An arginine on one of the target's helices sits between aspartates from an antibody's heavy chain (HC) and light chain (LC). The target is an antibiotic biosynthesis monooxygenase from Pseudomonadota, and the binder is the antibody's Fv. Nothing here was measured in a lab: structures and outcomes alike are computed predictions.

Target: MAIKFIVAVITAESGHADVVQKTLEAAVPVVRQEPGCLQYELHHDQSKPGRFVMVEQWQDAEALKLHSEAPAFRQLSGVLNGRASLDILDLAKIV

Starting binder: VH: EVQLQQSGGELAKPGASVKMSCKSSGYSFQFPMMHWAKQAAGAGLEWIGYIALIYLVLAYNAAFKGKATLAADKSSSTAYMAAAALTSEDSAVYYCARQDGDALEYWGQGTTLTVSS VL: DVLMTQAPLTLPVSLGDQASISCRSSQALVDSNGDTLLEWYLQKPGQSPALLIYKVSNRFSGVPDRFSGSGSGTDFTLKISRVEAEDLGVYYCFQNLQTPKTFGGGTKLEIK

Predicted starting complex, target first:
């Protein structure tokens, strides 16, 4: 069982930055309580308005599966579809 | 508008394999999971599994483990279901259904699989 | 596995009648947020299933207000206040809490 290292880059579409940010902010405290969530930290790209980064660590792939079904993620996905693009980096730690 | 376009109907012989597709259109790829369901003629709906495209996470109904294999290609916004070692009991309409939030909000038109007896 | 039991199997109605469809789960469907993950789908003749109700009582976008869902614990009900011809088909309840996700056996709404 290997820790899952995730970086999610969320880019709000024109006119949606505020609702995207508020939705991501609301998810953070709930996601941090989910089984196997080791890190869930929201960042804003200072050079690009409306681009956000979630830095994530999950205990294993099962924790990530449970997250995908969790209420916070369902709400997040429902709001973000049509309002943001997403680029997921599934990382292997080198050092 | 989100639309799901499934591949065309299949006629197969016992013991063969098939692979069907479900292409998502309308928006850029963002949905959390694609579900698959089976409906045999005159029967109800049976849940097969899902693939979460955003994380490539899989879940299966144990009744379909070894029978069905789910996959996805993010670059084409396409989900796939393959079925192996076909028998007449696999003859059914197969649906894909996309869950963007709380429920299965969008459904494909179905792919009919007929396995000859 | 969570067993979903629907009643009746066939529900003959006249247009304009109220219709009531029952769904019972073998266990509670409550997630960690306190939401109950019970959904209703309509499959009209020759069509794919379509979402009607999610989280027991929330109508999906575009669903007429003559459809209402209710229930708690393990007992759930879908009501149609005045049946119209476009409401005919098979209704499925669905639990979306536990793997495997499970459908009820269906209730066919048909004209007398």
């Amino acid at each position: 069982m290997a820790i899952k290292f995730i970086v999610a880059v969320i880019t709000a579409e024109s006119g949606h930055a505020d609702v995207v940010q508020k939705t991501l902010e609301a998810a953070v405290p709930v996601v941090r309580q989910e089984p196997g969530c080791l890190q869930y930290e929201l960042h804003h790209d200072q050079s690009k308005p409306g681009r956000f980064v979630m830095v994530e660590q999950w205990q294993d792939a099962e924790a990530l599966k449970l997250h995908s079904e969790a209420p916070a993620f369902r709400q997040l996905s429902g709001v973000l579809n049509g309002r943001a693009s997403l680029d997921i980096l599934d990382l292997a730690k080198i050092v | 508008e989100v639309q799901l376009q499934q591949s065309g109907g299949e006629l197969a012989k016992p013991g063969a394999s098939v692979k069907m597709s479900c292409k998502s259109s309308g928006y850029s790829f963002q949905f959390p999971m694609m579900h698959w369901a089976k409906q045999a003629a005159g029967a109800g709906l049976e849940w097969i599994g899902y693939i979460a495209l955003i994380y490539l996470v899989l879940a299966y109904n144990a009744a379909f483990k070894g029978k069905a294999t789910l996959a996805a290609d993010k670059s084409s916004s396409t989900a796939y279901m393959a079925a192996a070692a076909l028998t007449s009991e696999d003859s059914a309409v197969y649906y894909c259904a996309r869950q963007d939030g709380d429920a299965l909000e969008y459904w494909g038109q179905g792919t009919t699989l007929t396995v000859s007896s | 596995d969570v067993l979903m039991t629907q009643a009746p199997l066939t529900l003959p109605v006249s247009l304009g009648d109220q219709a009531s469809i029952s769904c019972r789960s073998s266990q509670a469907l409550v997630d960690s947020n306190g939401d109950t993950l019970l959904e209703w789908y309509l499959q009209k003749p020759g069509q794919s299933p379509a979402l009607l109700i999610y989280k027991v009582s929330n109508r999906f976008s575009g669903v007429p207000d003559r459809f209402s869902g209710s229930g708690s614990g393990t007992d759930f009900t879908l009501k149609i206040s005045r049946v119209e011809a476009e409401d005919l088909g098979v209704y499925y309840c669905f639990q979306n809490l536990q793997t495997p996700k499970t459908f009820g056996g269906g209730t066919k709404l048909e004209i007398k």

Numbering runs sequentially along each chain, not by an antibody scheme. Binder residues are marked HC or LC, and unmarked residues are the target's. Each design is compared with the parent, the best design so far.

## Design 1: CDR-H3 and CDR-L3

HC Asp100 hydrogen-bonds to Asn81 and the Gly78 backbone, HC Gly101 grazes Arg74 and Gly78, and LC Lys101 forms a salt bridge with Glu69. Does HC D100G/G101Y with LC K101R do anything to predicted binding?

Result: Yes, it weakens it greatly. No reliable pose emerges. Lost hydrogen bonding, a bulky tyrosine or an altered salt bridge could each be responsible. The parent stays.

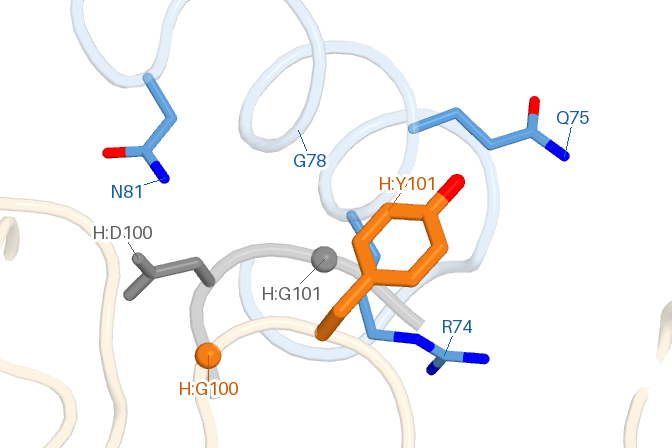
HC G101Y/D100G near Arg74, Gly78 and Asn81, with old side chains gray, new ones orange and target residues blue. In every panel, a dashed line is a polar contact in that particular model; the text follows the consensus of the predictions, so the two can differ.

## Design 2: CDR-H1 and CDR-L1

HC Tyr27 rests on Gly82, while HC Pro32 brushes Asn81 and LC Ser32 brushes Pro71. Is HC Y27N/P32Y with LC S32N predicted to harm binding?

Result: Yes, it is likely harmful. HC Asn27 hardly reaches Gly82, neither new residue at position 32 holds a contact, and HC Met33 leaves Ser68. Thinner packing may explain the loss. The parent stays.

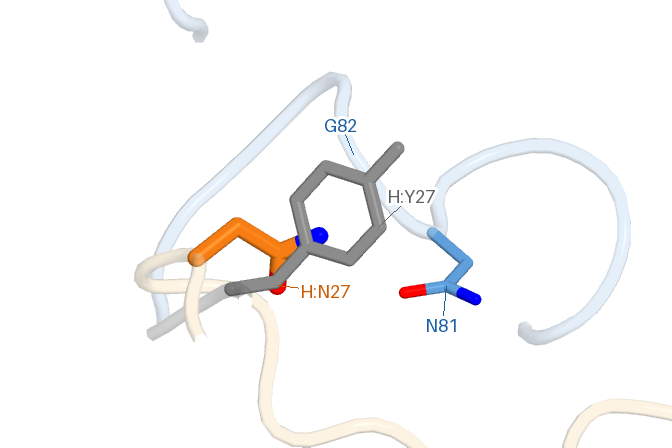
HC Y27N beside Asn81 and Gly82.

## Design 3: LC position 101

LC Lys101 pairs with Glu69. Is predicted binding lower or higher after LC K101Q?

Result: Much lower, with no dependable pose. Glutamine is polar but uncharged, so this lone mutation suggests that the salt bridge anchors the complex. The parent stays.

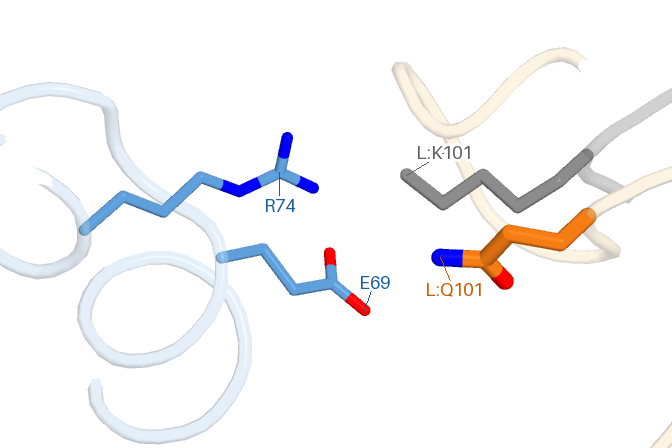
LC K101Q near Glu69 and Arg74.

## Design 4: A tyrosine and two small residues

HC Tyr55 nestles against Ile6, Leu64, His67 and Phe73. HC Gly101 and LC Ser32 lie lightly against the helix bearing Arg74. Does HC Y55F/G101K with LC S32R change predicted binding?

Result: Yes, it weakens it sharply, and the pose becomes uncertain. New positive charges near Arg74 may be repelled, or the tyrosine hydroxyl may be missed. The parent stays.

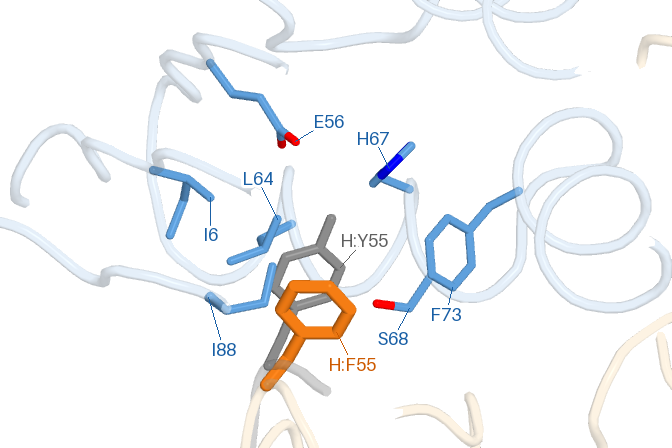
HC Y55F, laid onto the parent's pose, among Ile6, Glu56, Leu64, His67 and Phe73.

## Design 5: CDR-H1 and CDR-H3

HC Asp102 forms a salt bridge with Arg74, which HC Gln99 also skims. HC Ser28 just reaches Ala84. Is HC S28V/Q99I/D102V expected to harm binding?

Result: Yes, severely. The complex has no trustworthy pose. Surrounding a charged arginine with hydrocarbon is a plausible cause, though no mutation is tested alone. The parent stays.

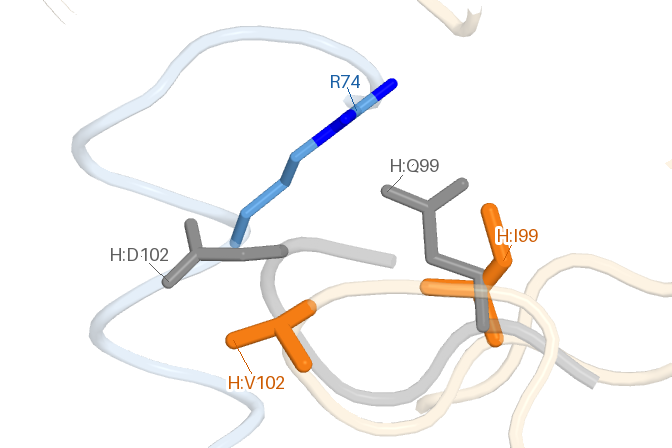
HC D102V/Q99I beside Arg74.

## Design 6: HC position 33

HC Met33 lies against Ser68 and Glu69. Is predicted binding lower or higher after HC M33W?

Result: Neither; it is essentially the same. The indole keeps Ser68 and reaches Phe73, Arg74 and Ser77, but gives up Glu69. There is evidently room for a large ring, although the wider contact brings no clear gain. The parent stays.

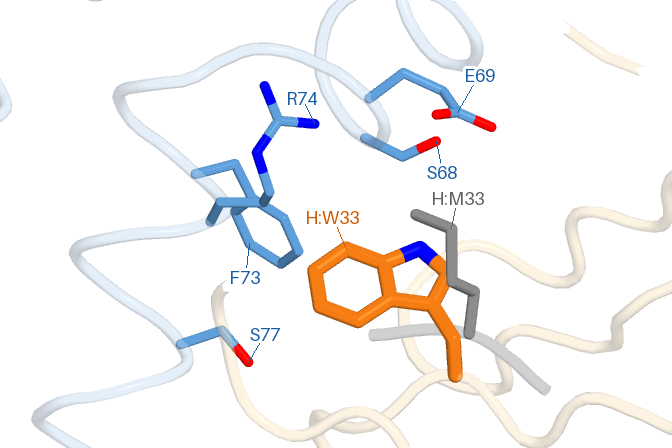
HC M33W among Ser68, Glu69, Phe73, Arg74 and Ser77.

## Design 7: Three loops

HC Met33 touches Ser68 and Glu69, HC Ile54 meets Phe73, Leu86 and Ile88, and LC Asn33 rests on Pro71. Does HC M33W/I54F with LC N33A do anything to predicted binding?

Result: Yes, it strengthens it. HC Trp33 hydrogen-bonds to the Ser68 backbone and covers Phe73, Arg74 and Ser77. HC Phe54 sits against Phe73 and Leu86, LC Ala33 keeps Pro71, and the HC Phe31 backbone gains a hydrogen bond to Ser77. Aromatic packing around Phe73 may help. Since HC M33W alone is neutral, the gain probably needs at least one of the other mutations. This design becomes the parent.

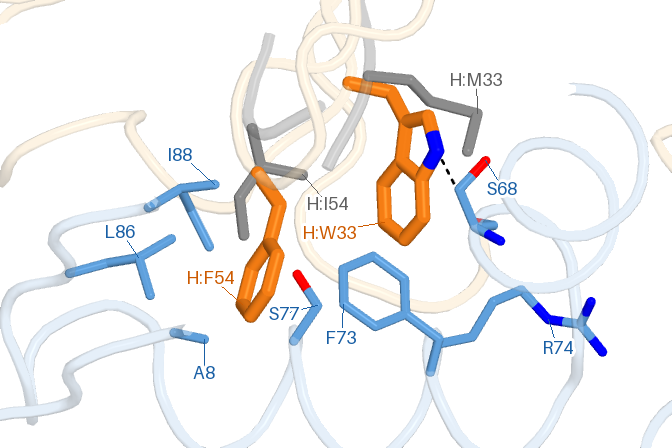
HC I54F/M33W near Ser68, Phe73, Arg74 and Leu86.

## Design 8: Two rings and a glycine

HC Phe31 bonds to Ser77 through its backbone and spreads over Leu80, Asn81 and Ala84 through Leu86. HC Trp33 spans Ser68, Phe73, Arg74 and Ser77, and HC Gly101 grazes Arg74 and Gly78. Is HC F31L/W33Y/G101T predicted to harm binding?

Result: Yes, badly. HC Leu31 touches only Phe73, Ser77 and Leu86, HC Tyr33 retreats to Ser68, and HC Thr101 skims Asn81. The smaller residues at 31 and 33 seem to cover too little surface, though the threonine may share the blame. The parent stays.

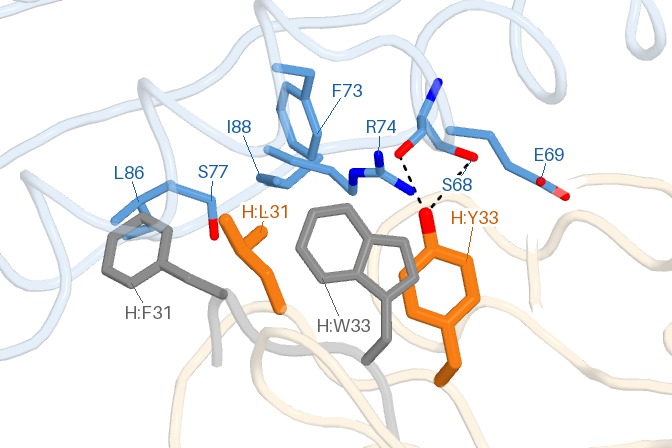
HC F31L/W33Y near Ser68, Phe73, Ser77 and Leu86.

## Design 9: CDR-H1 and CDR-H2

HC Gln30 hydrogen-bonds to the Leu86 backbone, next to the patch under HC Phe31. In its pocket, HC Tyr55 now hydrogen-bonds to Glu56 and His67. Is predicted binding lower or higher after HC Q30W/F31I/Y55W?

Result: Far lower, and the pose shifts. HC Trp30 only brushes Phe73, and HC Ile31 holds no contact. HC Trp55 packs against Leu64, His67, Phe73 and Ile88 without the hydrogen bonds. Bulk apparently cannot replace well-placed polar groups here. The parent stays.

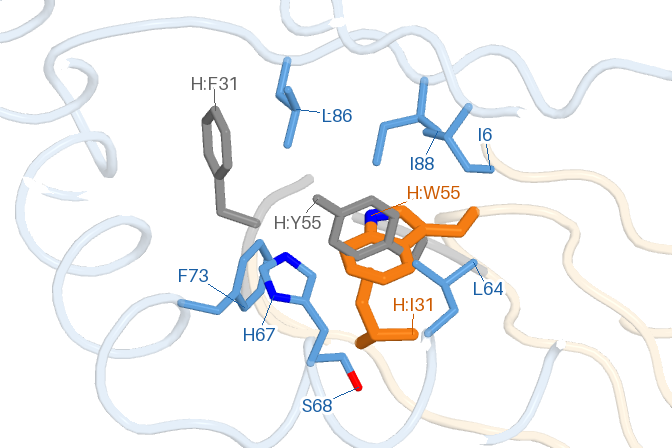
HC Y55W/F31I near Leu64, His67, Phe73 and Leu86.

## Design 10: Two tyrosines and a serine

HC Tyr27 lies on Asn81 and Gly82, HC Ser28 grazes Asn81, and HC Tyr50 packs against and hydrogen-bonds to Glu69. Does HC Y27E/S28G/Y50K affect predicted binding?

Result: Yes, it weakens it greatly, leaving no credible pose. Lysine might seem to suit Glu69, but LC Lys101 already supplies that charge, and losing both rings probably costs packing. The parent stays.

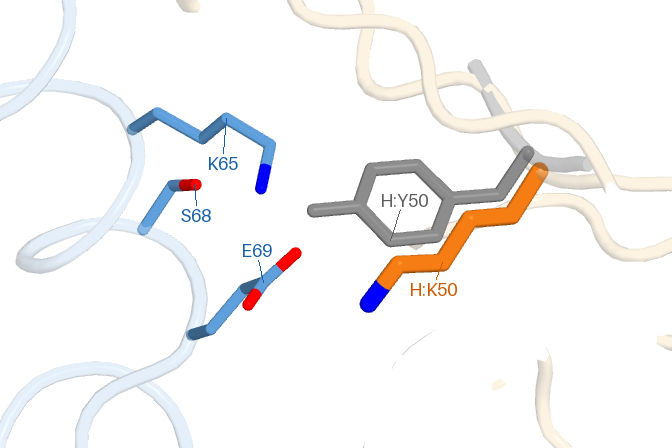
HC Y50K near Lys65, Ser68 and Glu69.

## Design 11: Along the helices

HC Pro32 skims Ser77 and Asn81, HC Tyr50 bonds to Glu69, and LC Leu37 leans on Arg74. Is HC P32I/Y50I with LC L37Y expected to harm binding?

Result: Yes, considerably. HC Ile32 and LC Tyr37 keep their predecessors' contacts, but HC Ile50, lacking a hydroxyl, hardly meets Glu69. HC Asp102 loses its salt bridge to Arg74 and HC Asp100 its bond to Gly78. New backbone hydrogen bonds to Asn81 and Arg74 apparently do not compensate. The parent stays.

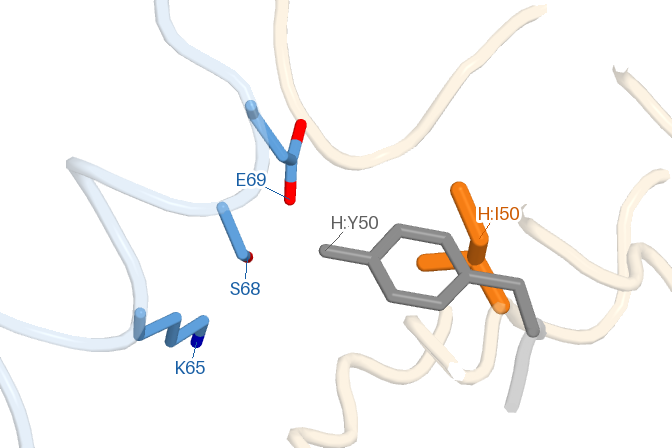
HC Y50I near Lys65, Ser68 and Glu69.

## Design 12: HC position 54

HC Phe54 contacts Phe73 and Leu86. Is predicted binding lower or higher after HC F54M?

Result: Neither; it is about the same. Methionine keeps both contacts and adds Ile88, while backbone bonds to Ser77 and the HC Asp102 salt bridge drop out. A long, flexible hydrophobic side chain seems an adequate substitute for the ring. The parent stays.

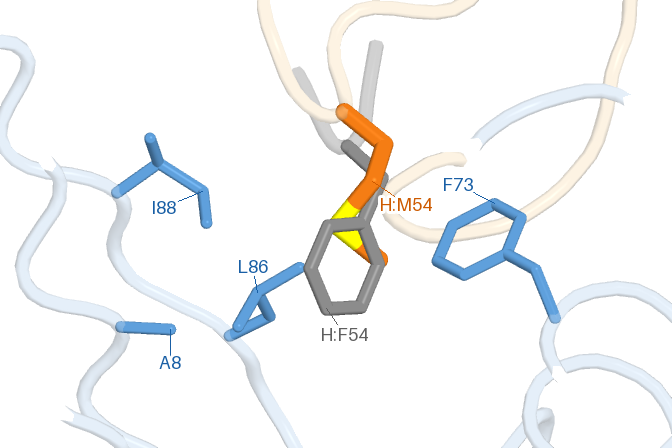
HC F54M among Ala8, Phe73, Leu86 and Ile88.

## Design 13: HC position 52

HC Ala52 has no lasting contact with the target. Does HC A52N do anything to predicted binding?

Result: Yes, it strengthens it. The asparagine only grazes Ser68 and Phe73, but HC Phe54 gains Ala8 and HC Tyr55 gains Ile88. It may act indirectly, settling CDR-H2 against the target's strands. This design becomes the parent.

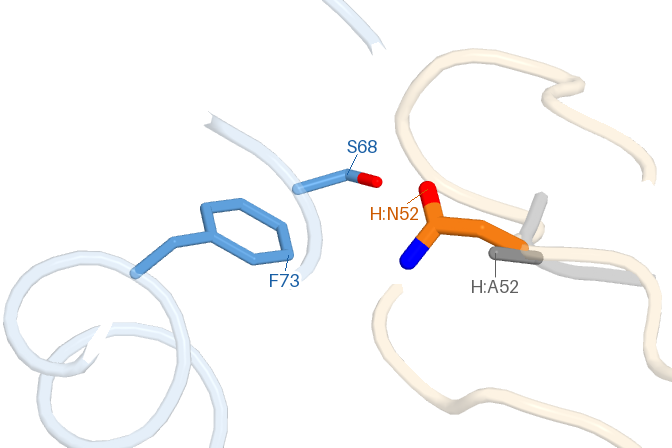
HC A52N beside Ser68 and Phe73.

## Design 14: HC position 54 again

HC Phe54 now touches Ala8, Phe73, Leu86 and Ile88. Is HC F54V predicted to harm binding?

Result: Yes, it is likely harmful. Valine falls short of Ala8, and although HC Pro32 gains Phe73 and Ser77, HC Phe31 loses Leu80, Asn81 and Ala84. Given methionine's showing, size probably matters more here than aromaticity. The parent stays.

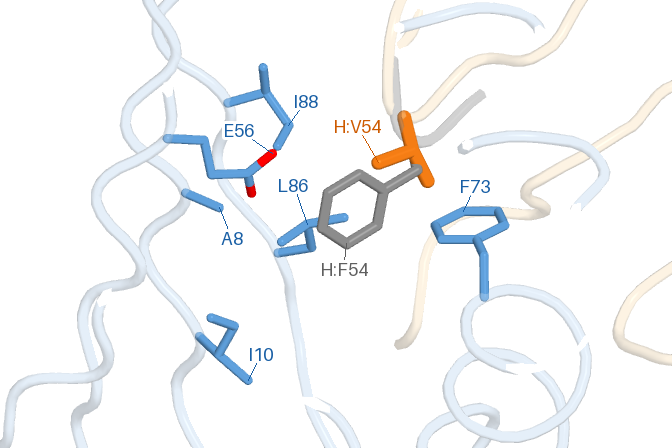
HC F54V among Ala8, Phe73, Leu86 and Ile88.

## Design 15: CDR-H2 and CDR-H3

HC Leu56, HC Leu104 and HC Glu105 make no persistent target contact. Is predicted binding lower or higher after HC L56D/L104I/E105Q?

Result: Higher. The new residues also stay clear of the target. HC Phe31 trades Leu86 for Ser77, and HC Asp100 loses its backbone bonds to Ser77 and Gly78. The contacts do not explain the gain. This design becomes the parent.

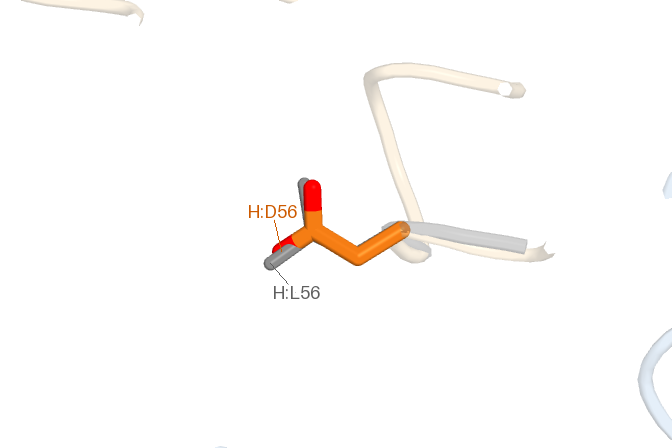
HC L56D, with no target residue close enough to draw.

## Design 16: Both chains

HC Gln30 bonds to the Leu86 backbone, and HC Gly101 skims Arg74, Ser77 and Gly78. LC Asp31 rests on Pro71 and pairs with Arg74. Does HC Q30L/G101L with LC D31W change predicted binding?

Result: Yes, it weakens it greatly, and the binder shifts. HC Leu30 loses contact, HC Leu101 meets Arg74 and Gln75, and LC Trp31 lands on the Leu80 and Asn81 patch, bonding to the Ala84 backbone. Removing polar anchors while adding bulk probably unseats the pose. The parent stays.

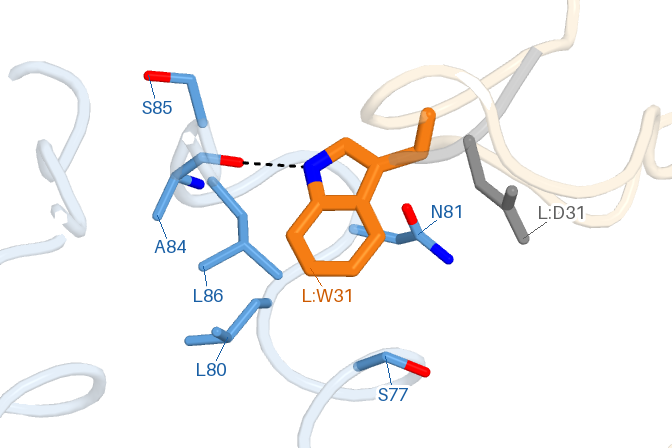
LC D31W near Ser77, Leu80, Asn81, Ala84 and Leu86, with the old binder laid onto the new pose.

## What the target wants

Design 15 is the best overall, with a confidently modelled interface and far better predicted binding than the start. It carries HC M33W/A52N/I54F/L56D/L104I/E105Q and LC N33A.

Final binder: VH: EVQLQQSGGELAKPGASVKMSCKSSGYSFQFPWMHWAKQAAGAGLEWIGYINLFYDVLAYNAAFKGKATLAADKSSSTAYMAAAALTSEDSAVYYCARQDGDAIQYWGQGTTLTVSS VL: DVLMTQAPLTLPVSLGDQASISCRSSQALVDSAGDTLLEWYLQKPGQSPALLIYKVSNRFSGVPDRFSGSGSGTDFTLKISRVEAEDLGVYYCFQNLQTPKTFGGGTKLEIK

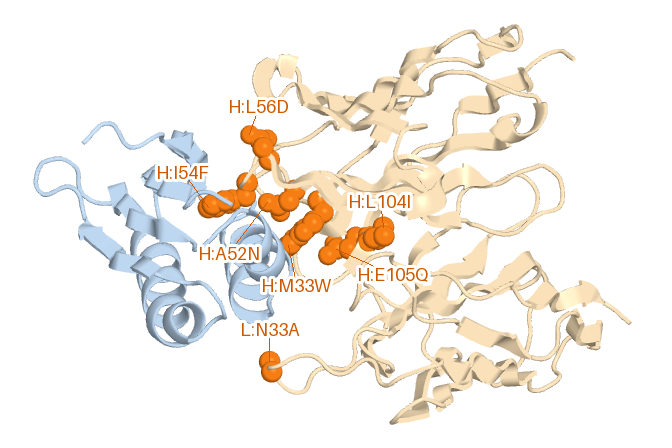
The whole final complex, target pale blue and binder pale orange, with side chains that differ from the start as orange spheres.

The predictions favor hydrophobic packing around Phe73: a large side chain at HC 54, phenylalanine or methionine rather than valine, with asparagine nearby at HC 52. HC Trp33 fits alongside, though it gives no gain alone. The best design also keeps HC Phe31 over Leu80 and Ala84, and HC Tyr55 bonded to Glu56 and His67.

They also favor matched polar partners. Glu69 wants LC Lys101, the clearest single requirement, with HC Tyr50 beside it. Arg74 pairs with HC Asp102 and LC Asp31, Asn81 with HC Asp100, and the Leu86 backbone with HC Gln30.

The predictions argue against removing these partners, replacing HC Phe31 or HC Tyr55, or enlarging HC Gly101. Apart from LC K101Q, however, those changes come only in combination, so each one's individual cost is uncertain.